# Binder mutations against a gamma-butyrobetaine hydroxylase-like domain

The target is a gamma-butyrobetaine hydroxylase-like N-terminal domain-containing protein from Planctomycetia.

Target sequence: MLIPSSLERTERGLRIAWSDGQVREYSARELRDACPCATCREKHAAPEPPPTMLPVLSAAEARPLSIEGMRPVGSYAYAIKFSDGHGSGLFQFDLLRELGTAIES

Starting minibinder sequence: GIVMEKSFDSELEALYFMMDYMFDRGWMDWGIFDPKKYLENDFERLSDGTYVKRPKDTNYLVYFYEKDGKYYVRVERLN

A model of the two together, with the target as the first chain:
Amino acid sequence: MLIPSSLERTERGLRIAWSDGQVREYSARELRDACPCATCREKHAAPEPPPTMLPVLSAAEARPLSIEGMRPVGSYAYAIKFSDGHGSGLFQFDLLRELGTAIES
Amino acid sequence: GIVMEKSFDSELEALYFMMDYMFDRGWMDWGIFDPKKYLENDFERLSDGTYVKRPKDTNYLVYFYEKDGKYYVRVERLN
Repeated sequence: MLIPSSLERTERGLRIAWSDGQVREYSARELRDACPCATCREKHAAPEPPPTMLPVLSAAEARPLSIEGMRPVGSYAYAIKFSDGHGSGLFQFDLLRELGTAIES
Repeated sequence: GIVMEKSFDSELEALYFMMDYMFDRGWMDWGIFDPKKYLENDFERLSDGTYVKRPKDTNYLVYFYEKDGKYYVRVERLN
């Protein structure tokens, strides 16, 4: 199983170096949108608004999003807190490896 | 006395286990943690290479060390 060997906060979110040597960058928005928690899964399953209707953003959703903190969970995941008031989402390492954008190391 | 000790073949696995153990007990705060930098910045390194920390306001010591190609996490309770 690939695991993070180092982590660094960036202006847009997070950079992870993985145990196979690949480096990936993640924006806070990308992680927030991919959060697998039960509340977020319920939102992902909800009917999408019509294509001609703009979503109404709360004040928290309109502000710049950032990562407030992370903690490891077991040897397999990070829980991540976001600045929009969302509690910790559990991001398994397998999920984090699928997300983000590989960059030149 | 010793309340927990566990060995690992991988340094990274040992570090993630240790941090998770400490979070579960309230001995760490949320942050962005590079596992090796956490050891370097938050633990005292002894002359034999062993890392040790007494979490704030506790009667425990947390040890991290390598022996015979394995990585150990040990927690001891002080009297």

All structures and binding outcomes here are computed predictions, not laboratory measurements.

## The binder's first helix and the loop after it

What happens when the starting binder takes Y to D at position 16 and F to I at position 33?

The design is far less likely to bind, by the model. In the first helix, Y16 nestles against target P4, P72, S75, Y78 and F93, hydrogen bonding to P4 and Y78. In the loop, F33 bonds through its backbone to target Y78. The variant has no reliable pose. Aspartate may suit this largely nonpolar patch poorly, but neither mutation is isolated.

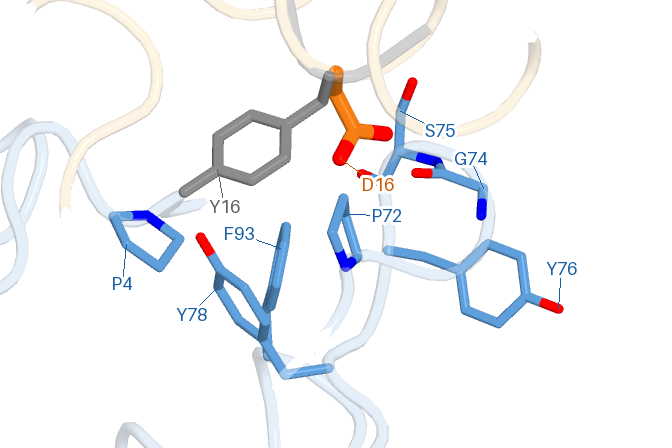
Y to D at position 16, overlaid on the earlier pose, with the old side chain gray, the new one orange and target residues, including P4, P72, Y78 and F93, blue. In every panel, a dashed line is a polar contact in that particular model; some don't hold up in repeat predictions, and the text doesn't count them.

How does L to I at position 12 fare with G to L at position 31?

The pair is predicted to diminish binding greatly. Helix residue L12 rests on target S5, while loop residue G31 shares a backbone hydrogen bond with target M70. The variant cannot be placed confidently, so crowding of that close backbone approach by leucine is only a possibility.

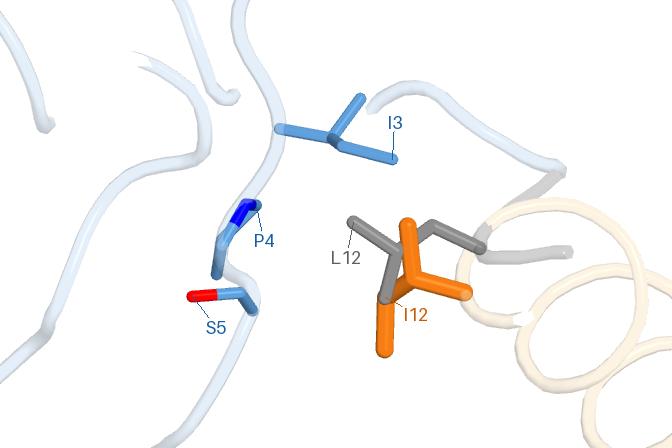
L to I at position 12, beside target I3, P4 and S5.

What about polar side chains there, L to Q at position 12 and G to D at position 31?

By the model, binding is again much less likely, and the fate of the contacts with target S5 and M70 is uncertain. Since nonpolar and polar pairs fare alike, glycine's small size or backbone freedom may matter.

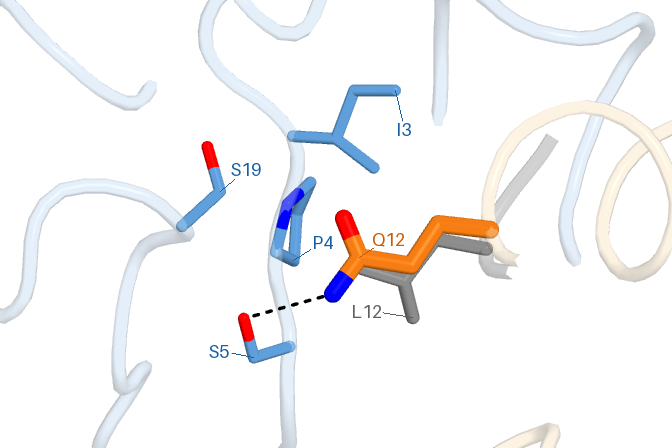
L to Q at position 12, near target I3, P4, S5 and S19.

What if L to Q at position 12 comes with F to L at position 23?

These mutations are predicted to diminish binding sharply. The ring of helix residue F23 lies against target R71 and P72, and leucine offers no such flat face. With no trustworthy pose and position 12 also changed, that explanation is tentative.

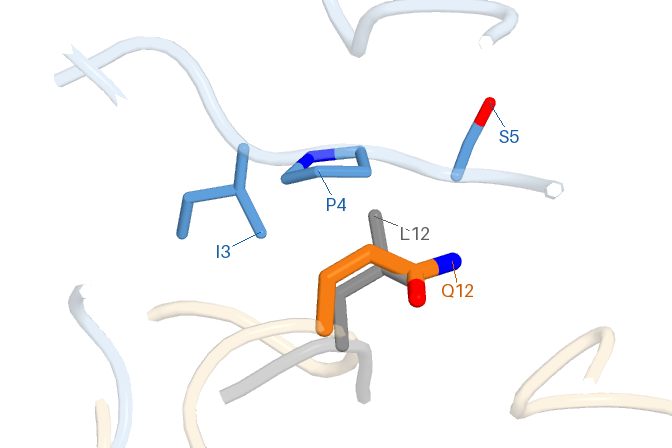
L to Q at position 12, with target I3, P4 and S5.

How does the helix respond to Y to M at position 16 and D to V at position 20?

The model makes this design far less likely to bind. Of tyrosine's partners, M16 keeps only target F93. D20 forms a salt bridge with target R71 and a hydrogen bond to the target G74 backbone, whereas V20 merely leans on target P72 and G74. Binder W30 also loses target S88. Reduced packing and lost polar bonds may both contribute.

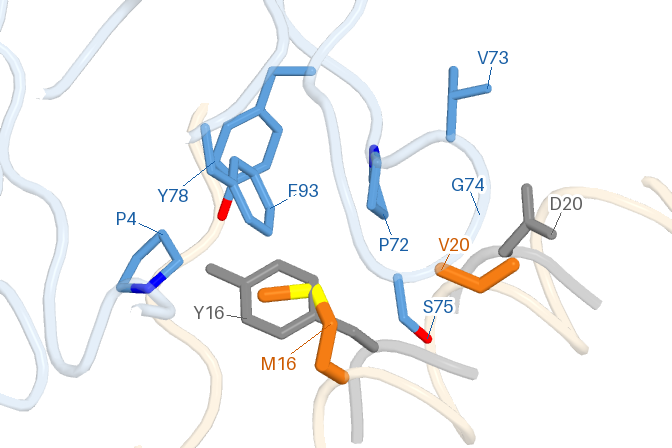
Y to M at position 16 and D to V at position 20, with target P72, G74, Y78 and F93.

## The loop and its flanking helices

What follows from W to Y at position 30 and G to E at position 31?

Binding is less likely, by the model. W30 spreads across target G69, M70, R71, A79, I80, K81 and S88, but the smaller Y30 only grazes target M70. E31 preserves the backbone bond to target M70, so that bond does not require glycine. Binder I32 gains target I67, while binder D20 and D24 lose their salt bridges to target R71. The losses plausibly outweigh the gain.

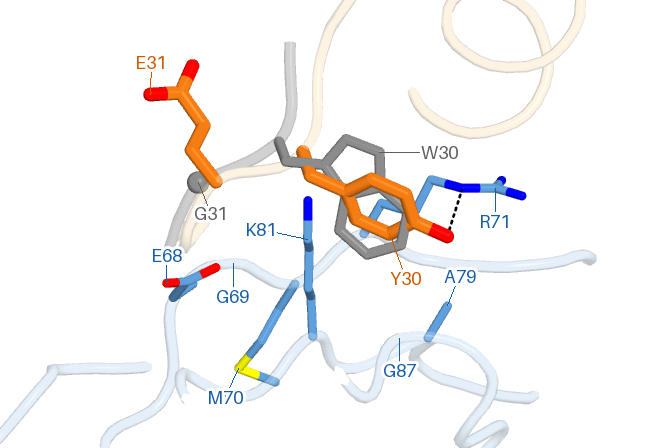
W to Y at position 30 and G to E at position 31, near target G69, M70, R71 and K81.

Where do F to L at position 33 and P to I at position 35 lead?

They are predicted to diminish binding substantially. F33 bonds to target Y78 through its backbone, and P35, in the second helix, just brushes target S5 and L7. These modest contacts do not explain the result, and the variant's placement is unreliable.

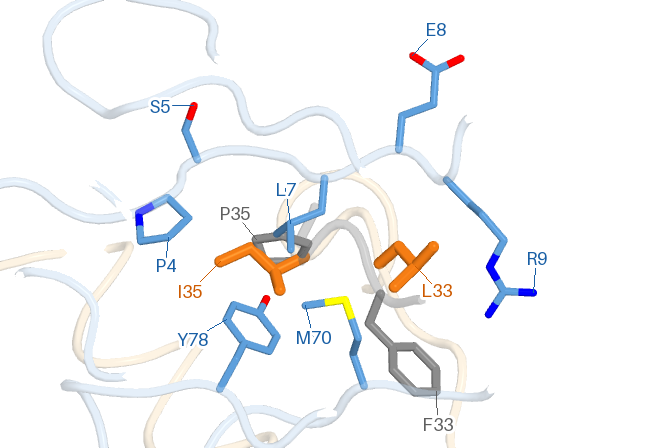
F to L at position 33 and P to I at position 35, with target S5, L7, M70 and Y78.

What is the effect of D to E at position 20 with I to V at position 32?

The design is much less likely to bind, by the model. The longer E20 still bonds to target G74 but loses the salt bridge to target R71, as does binder D24. I32 rests on target R9 and M70, while the shorter V32 only skims target M70 and R71. Binder F33 gains target R9, G69 and M70, but binder G31 loses its backbone bond, suggesting that the loop shifts.

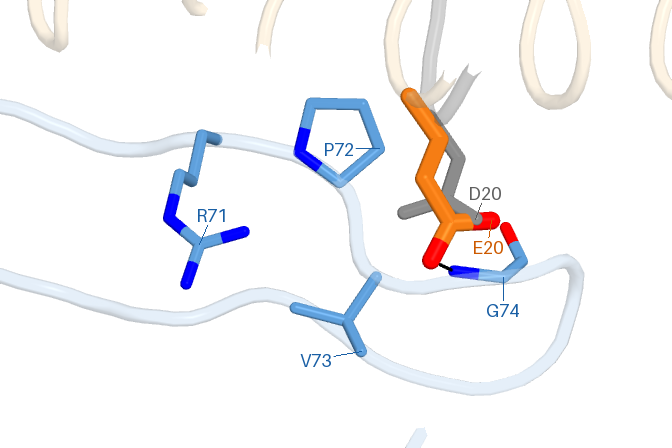
D to E at position 20, beside target R71, P72, V73 and G74.

How do L to Y at position 12 and I to L at position 32 compare with the running best?

They are predicted to diminish binding. Y12 adds target I3 to its contact with S5, and L32 adds target E8 and L14 to R9 and M70. Binder W30 loses target S88. The contacts mostly grow, so they offer no clear explanation.

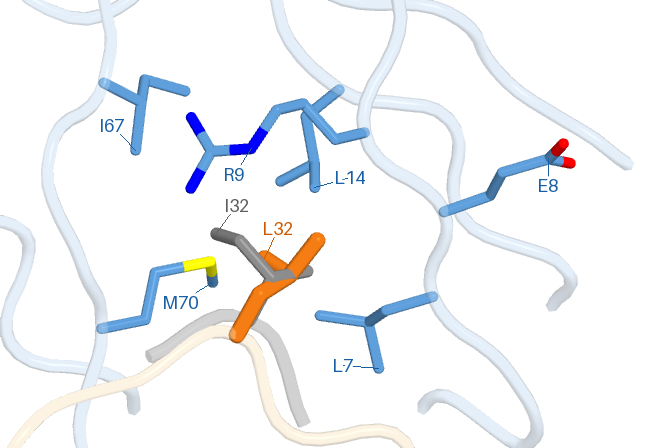
I to L at position 32, among target E8, R9, L14 and M70.

What comes of Y to F at position 16 with G to I at position 31?

By the model, binding becomes far less likely, and no dependable pose emerges. Phenylalanine lacks the hydroxyl that tyrosine can offer target P4 and Y78, while branched isoleucine may strain the loop beside target M70. Either could contribute.

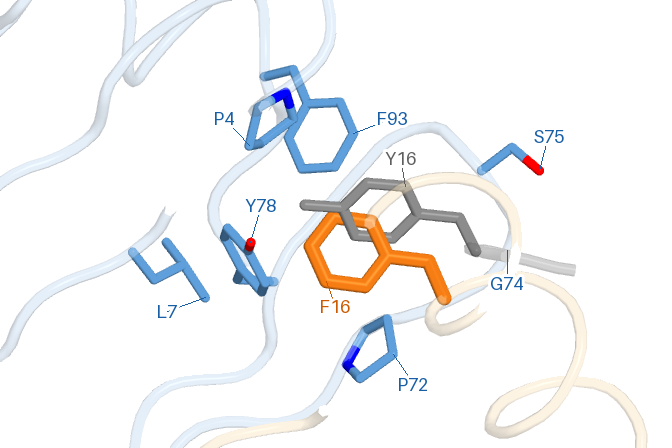
Y to F at position 16, near target P4, P72, Y78 and F93.

And what comes of Y to L at position 16 with D to S at position 34?

This pair is predicted to boost binding, and both mutations enter the running best. L16 gives up tyrosine's hydrogen bonds but stays against target P72, S75 and F93. In the loop, S34 keeps aspartate's contact with target S6 and its bond to the target L7 backbone. Binder I32 also gains target L7. Leucine may fit the nonpolar patch well, or serine may hold the bond without the cost of partly burying a charge.

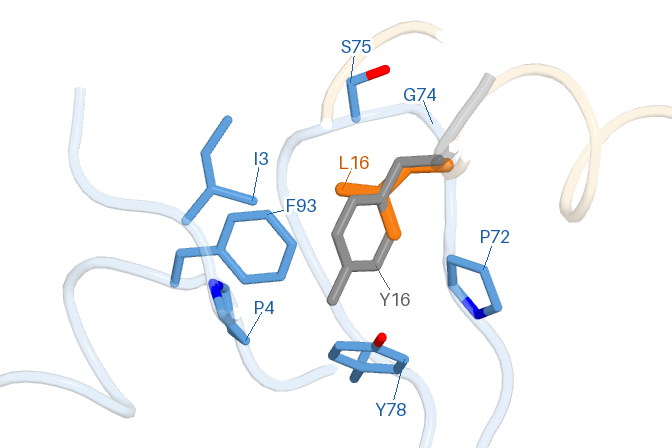
Y to L at position 16, near target P72, S75, Y78 and F93.

## The helix face and positions outside the interface

How does the new running best take F to Y at position 17 and F to I at position 23?

It becomes far less likely to bind, by the model. Y17, like F17, hardly reaches target G74 and S75, and I23 retains the contact with target R71. The unchanged partners leave the drop unexplained, though isoleucine cannot stack on arginine as a ring can.

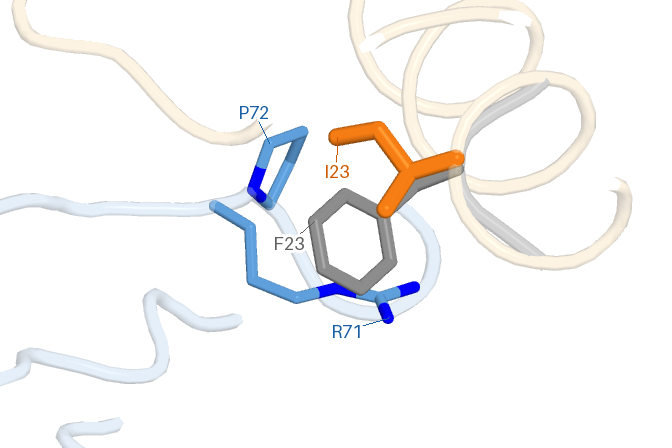
F to I at position 23, beside target R71 and P72.

What do E to F at position 13 and L to I at position 16 do?

Together they are predicted to diminish binding. In the helix, F13 lies against target M1, I3 and S75 but lacks the backbone bond from E13 to target S75. I16 keeps target S75 and loses P72 and F93. Binder F23 gains target P72, while binder D20 loses packing on target G74. Isoleucine's branching may fit the patch less well than leucine's.

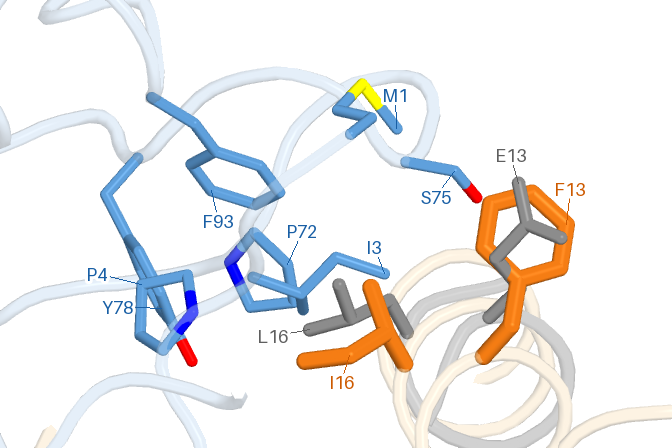
L to I at position 16 and E to F at position 13, with target M1, I3, P72, S75 and F93.

What happens with D to P at position 29 and K to Y at position 53?

The model rates binding far less likely and finds no convincing pose. Neither D29 in the loop nor K53 in the third strand touches the target steadily, so contacts give no answer. An effect on loop shape or folding is conceivable.

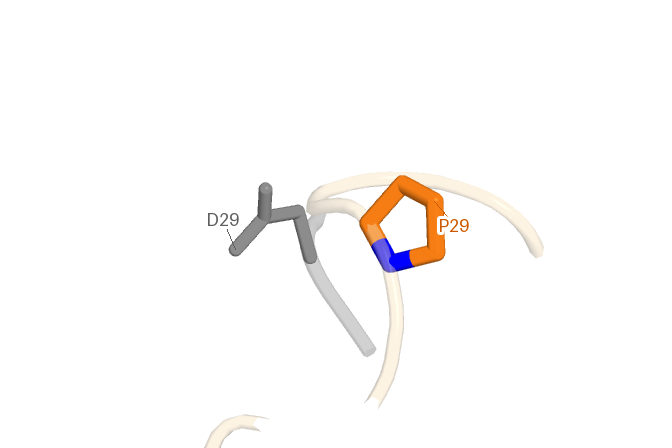
D to P at position 29, overlaid on the earlier pose, with no target residue near enough to draw.

How does L to T at position 12 fare alongside F to L at position 23?

The combination is predicted to diminish binding greatly. In the running best, L12 meets target I3 and S5, and F23 meets target R71. The smaller replacements may cover these surfaces less well, but their positions are too uncertain to tell.

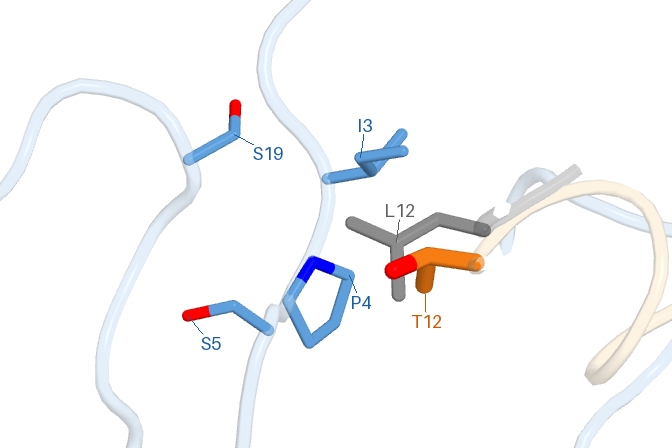
L to T at position 12, near target I3, P4, S5 and S19.

What results from D to S at position 20 and E to R at position 40?

The design is more likely to bind, by the model, and both mutations are carried forward. S20 gives up the salt bridge to target R71, keeps the contacts with target V73 and G74, and adds packing on target P72 and a hydrogen bond to its backbone. Binder E13 gains packing on target S75. A small hydroxyl may suit this stretch of backbone. Position 40, in the second helix, has no steady contact either way, though its charge reversal could contribute.

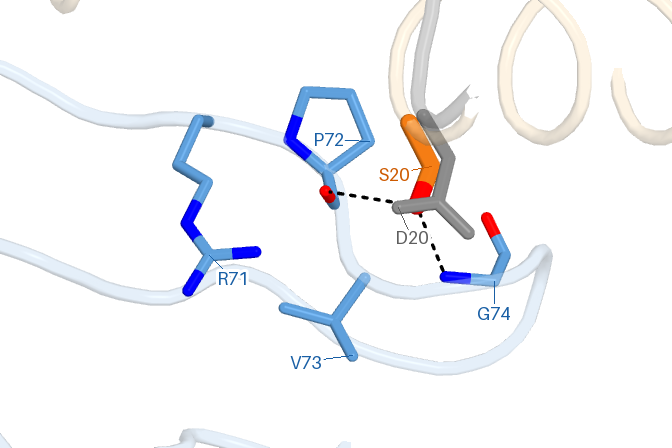
D to S at position 20, beside target R71, P72, V73 and G74.

## Helix and loop contacts along the target's backbone

What does this running best make of E to N at position 13 and G to Y at position 31?

The mutations are predicted to diminish binding severely, with no secure pose. E13 touches target M1, I3 and S75, which the shorter asparagine may struggle to span. Tyrosine may also crowd the site where G31 bonds to target M70.

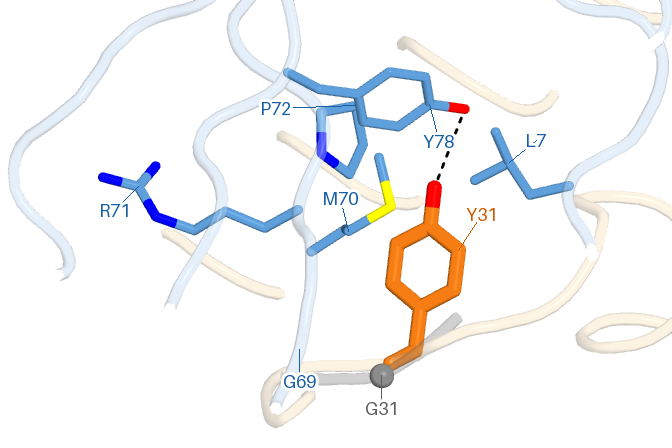
G to Y at position 31, near target L7, M70, R71 and Y78.

How about F to Y at position 17 with S to N at position 34?

By the model, this design is far less likely to bind. Position 17 stays at the fringe of target G74 and S75. N34 loses serine's bond to target L7 and only brushes target S5 and S6. Binder S20 loses packing on target P72, and binder I32 on target R9. The missing bond is a plausible cause, although Y17 appears in another poorly rated design too.

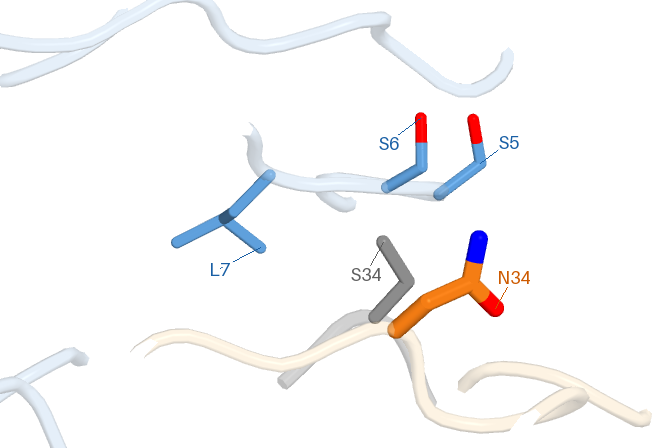
S to N at position 34, beside target S5, S6 and L7.

What is the outcome of F to L at position 23 with K to P at position 36?

They are predicted to diminish binding by a wide margin. L23 keeps target R71 and adds P72, while P36 grazes target S5 where lysine has no steady contact. Binder S20 gains hydrogen bonds to target R71 but loses packing on target P72, and binder W30 loses target I80. These mixed changes settle little; the lost ring or a proline disturbing the second helix may matter.

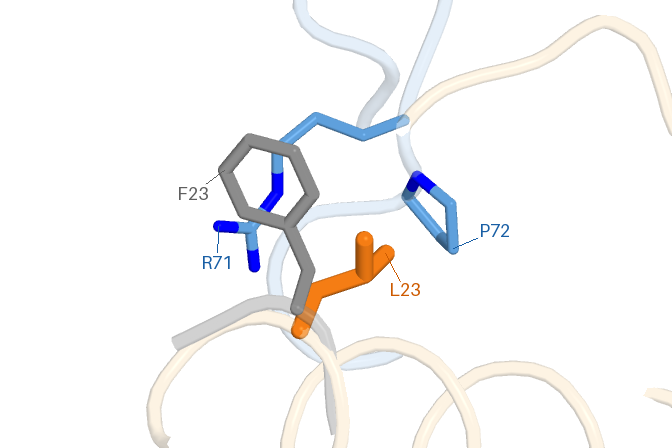
F to L at position 23, with target R71 and P72.

## The whole interface

The overall best design carries Y to L at position 16, D to S at position 20, D to S at position 34 and E to R at position 40. By the model, it is far more likely to bind than the start, and its interface is confidently predicted.

Final sequence: GIVMEKSFDSELEALLFMMSYMFDRGWMDWGIFSPKKYLRNDFERLSDGTYVKRPKDTNYLVYFYEKDGKYYVRVERLN

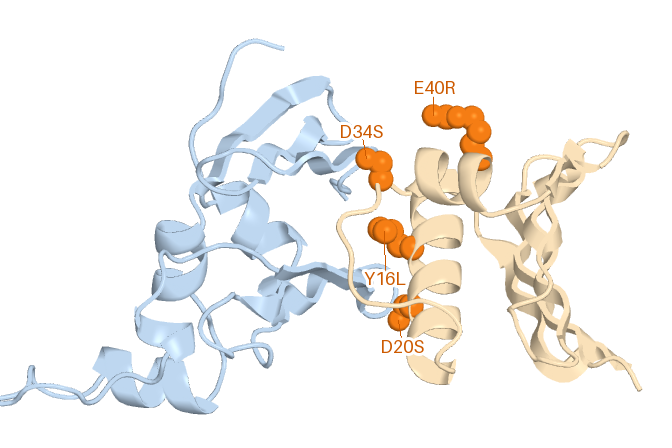
The final complex, with the target pale blue, the binder pale orange and side chains that differ from the start as orange spheres.

Because the mutations come in pairs, preferences at single positions are inferences. Along the binder's first helix, the predictions favor leucine at 12 against target I3 and S5, glutamate at 13 beside target S75, and leucine at 16 on target P72 and F93, with binder M19 also covering P72. They favor a small hydrogen bond donor at 20 for the backbone of target P72 and G74. Target R71 is met by an aromatic ring at 23 and an acid at 24.

In the binder's loop, the predictions favor a broad tryptophan at 30 across the target's strands, glycine at 31 paired with target M70, isoleucine at 32 among target L7, R9, L14 and M70, and serine at 34 bonding to target L7.

They argue against adding a side chain at 31, shrinking W30, removing the ring at 23, placing tyrosine at 17, or introducing proline at 29 or 36. Extra contacts alone do not make binding more likely by the model, which appears to favor a close fit and hydrogen bonds to the target's backbone.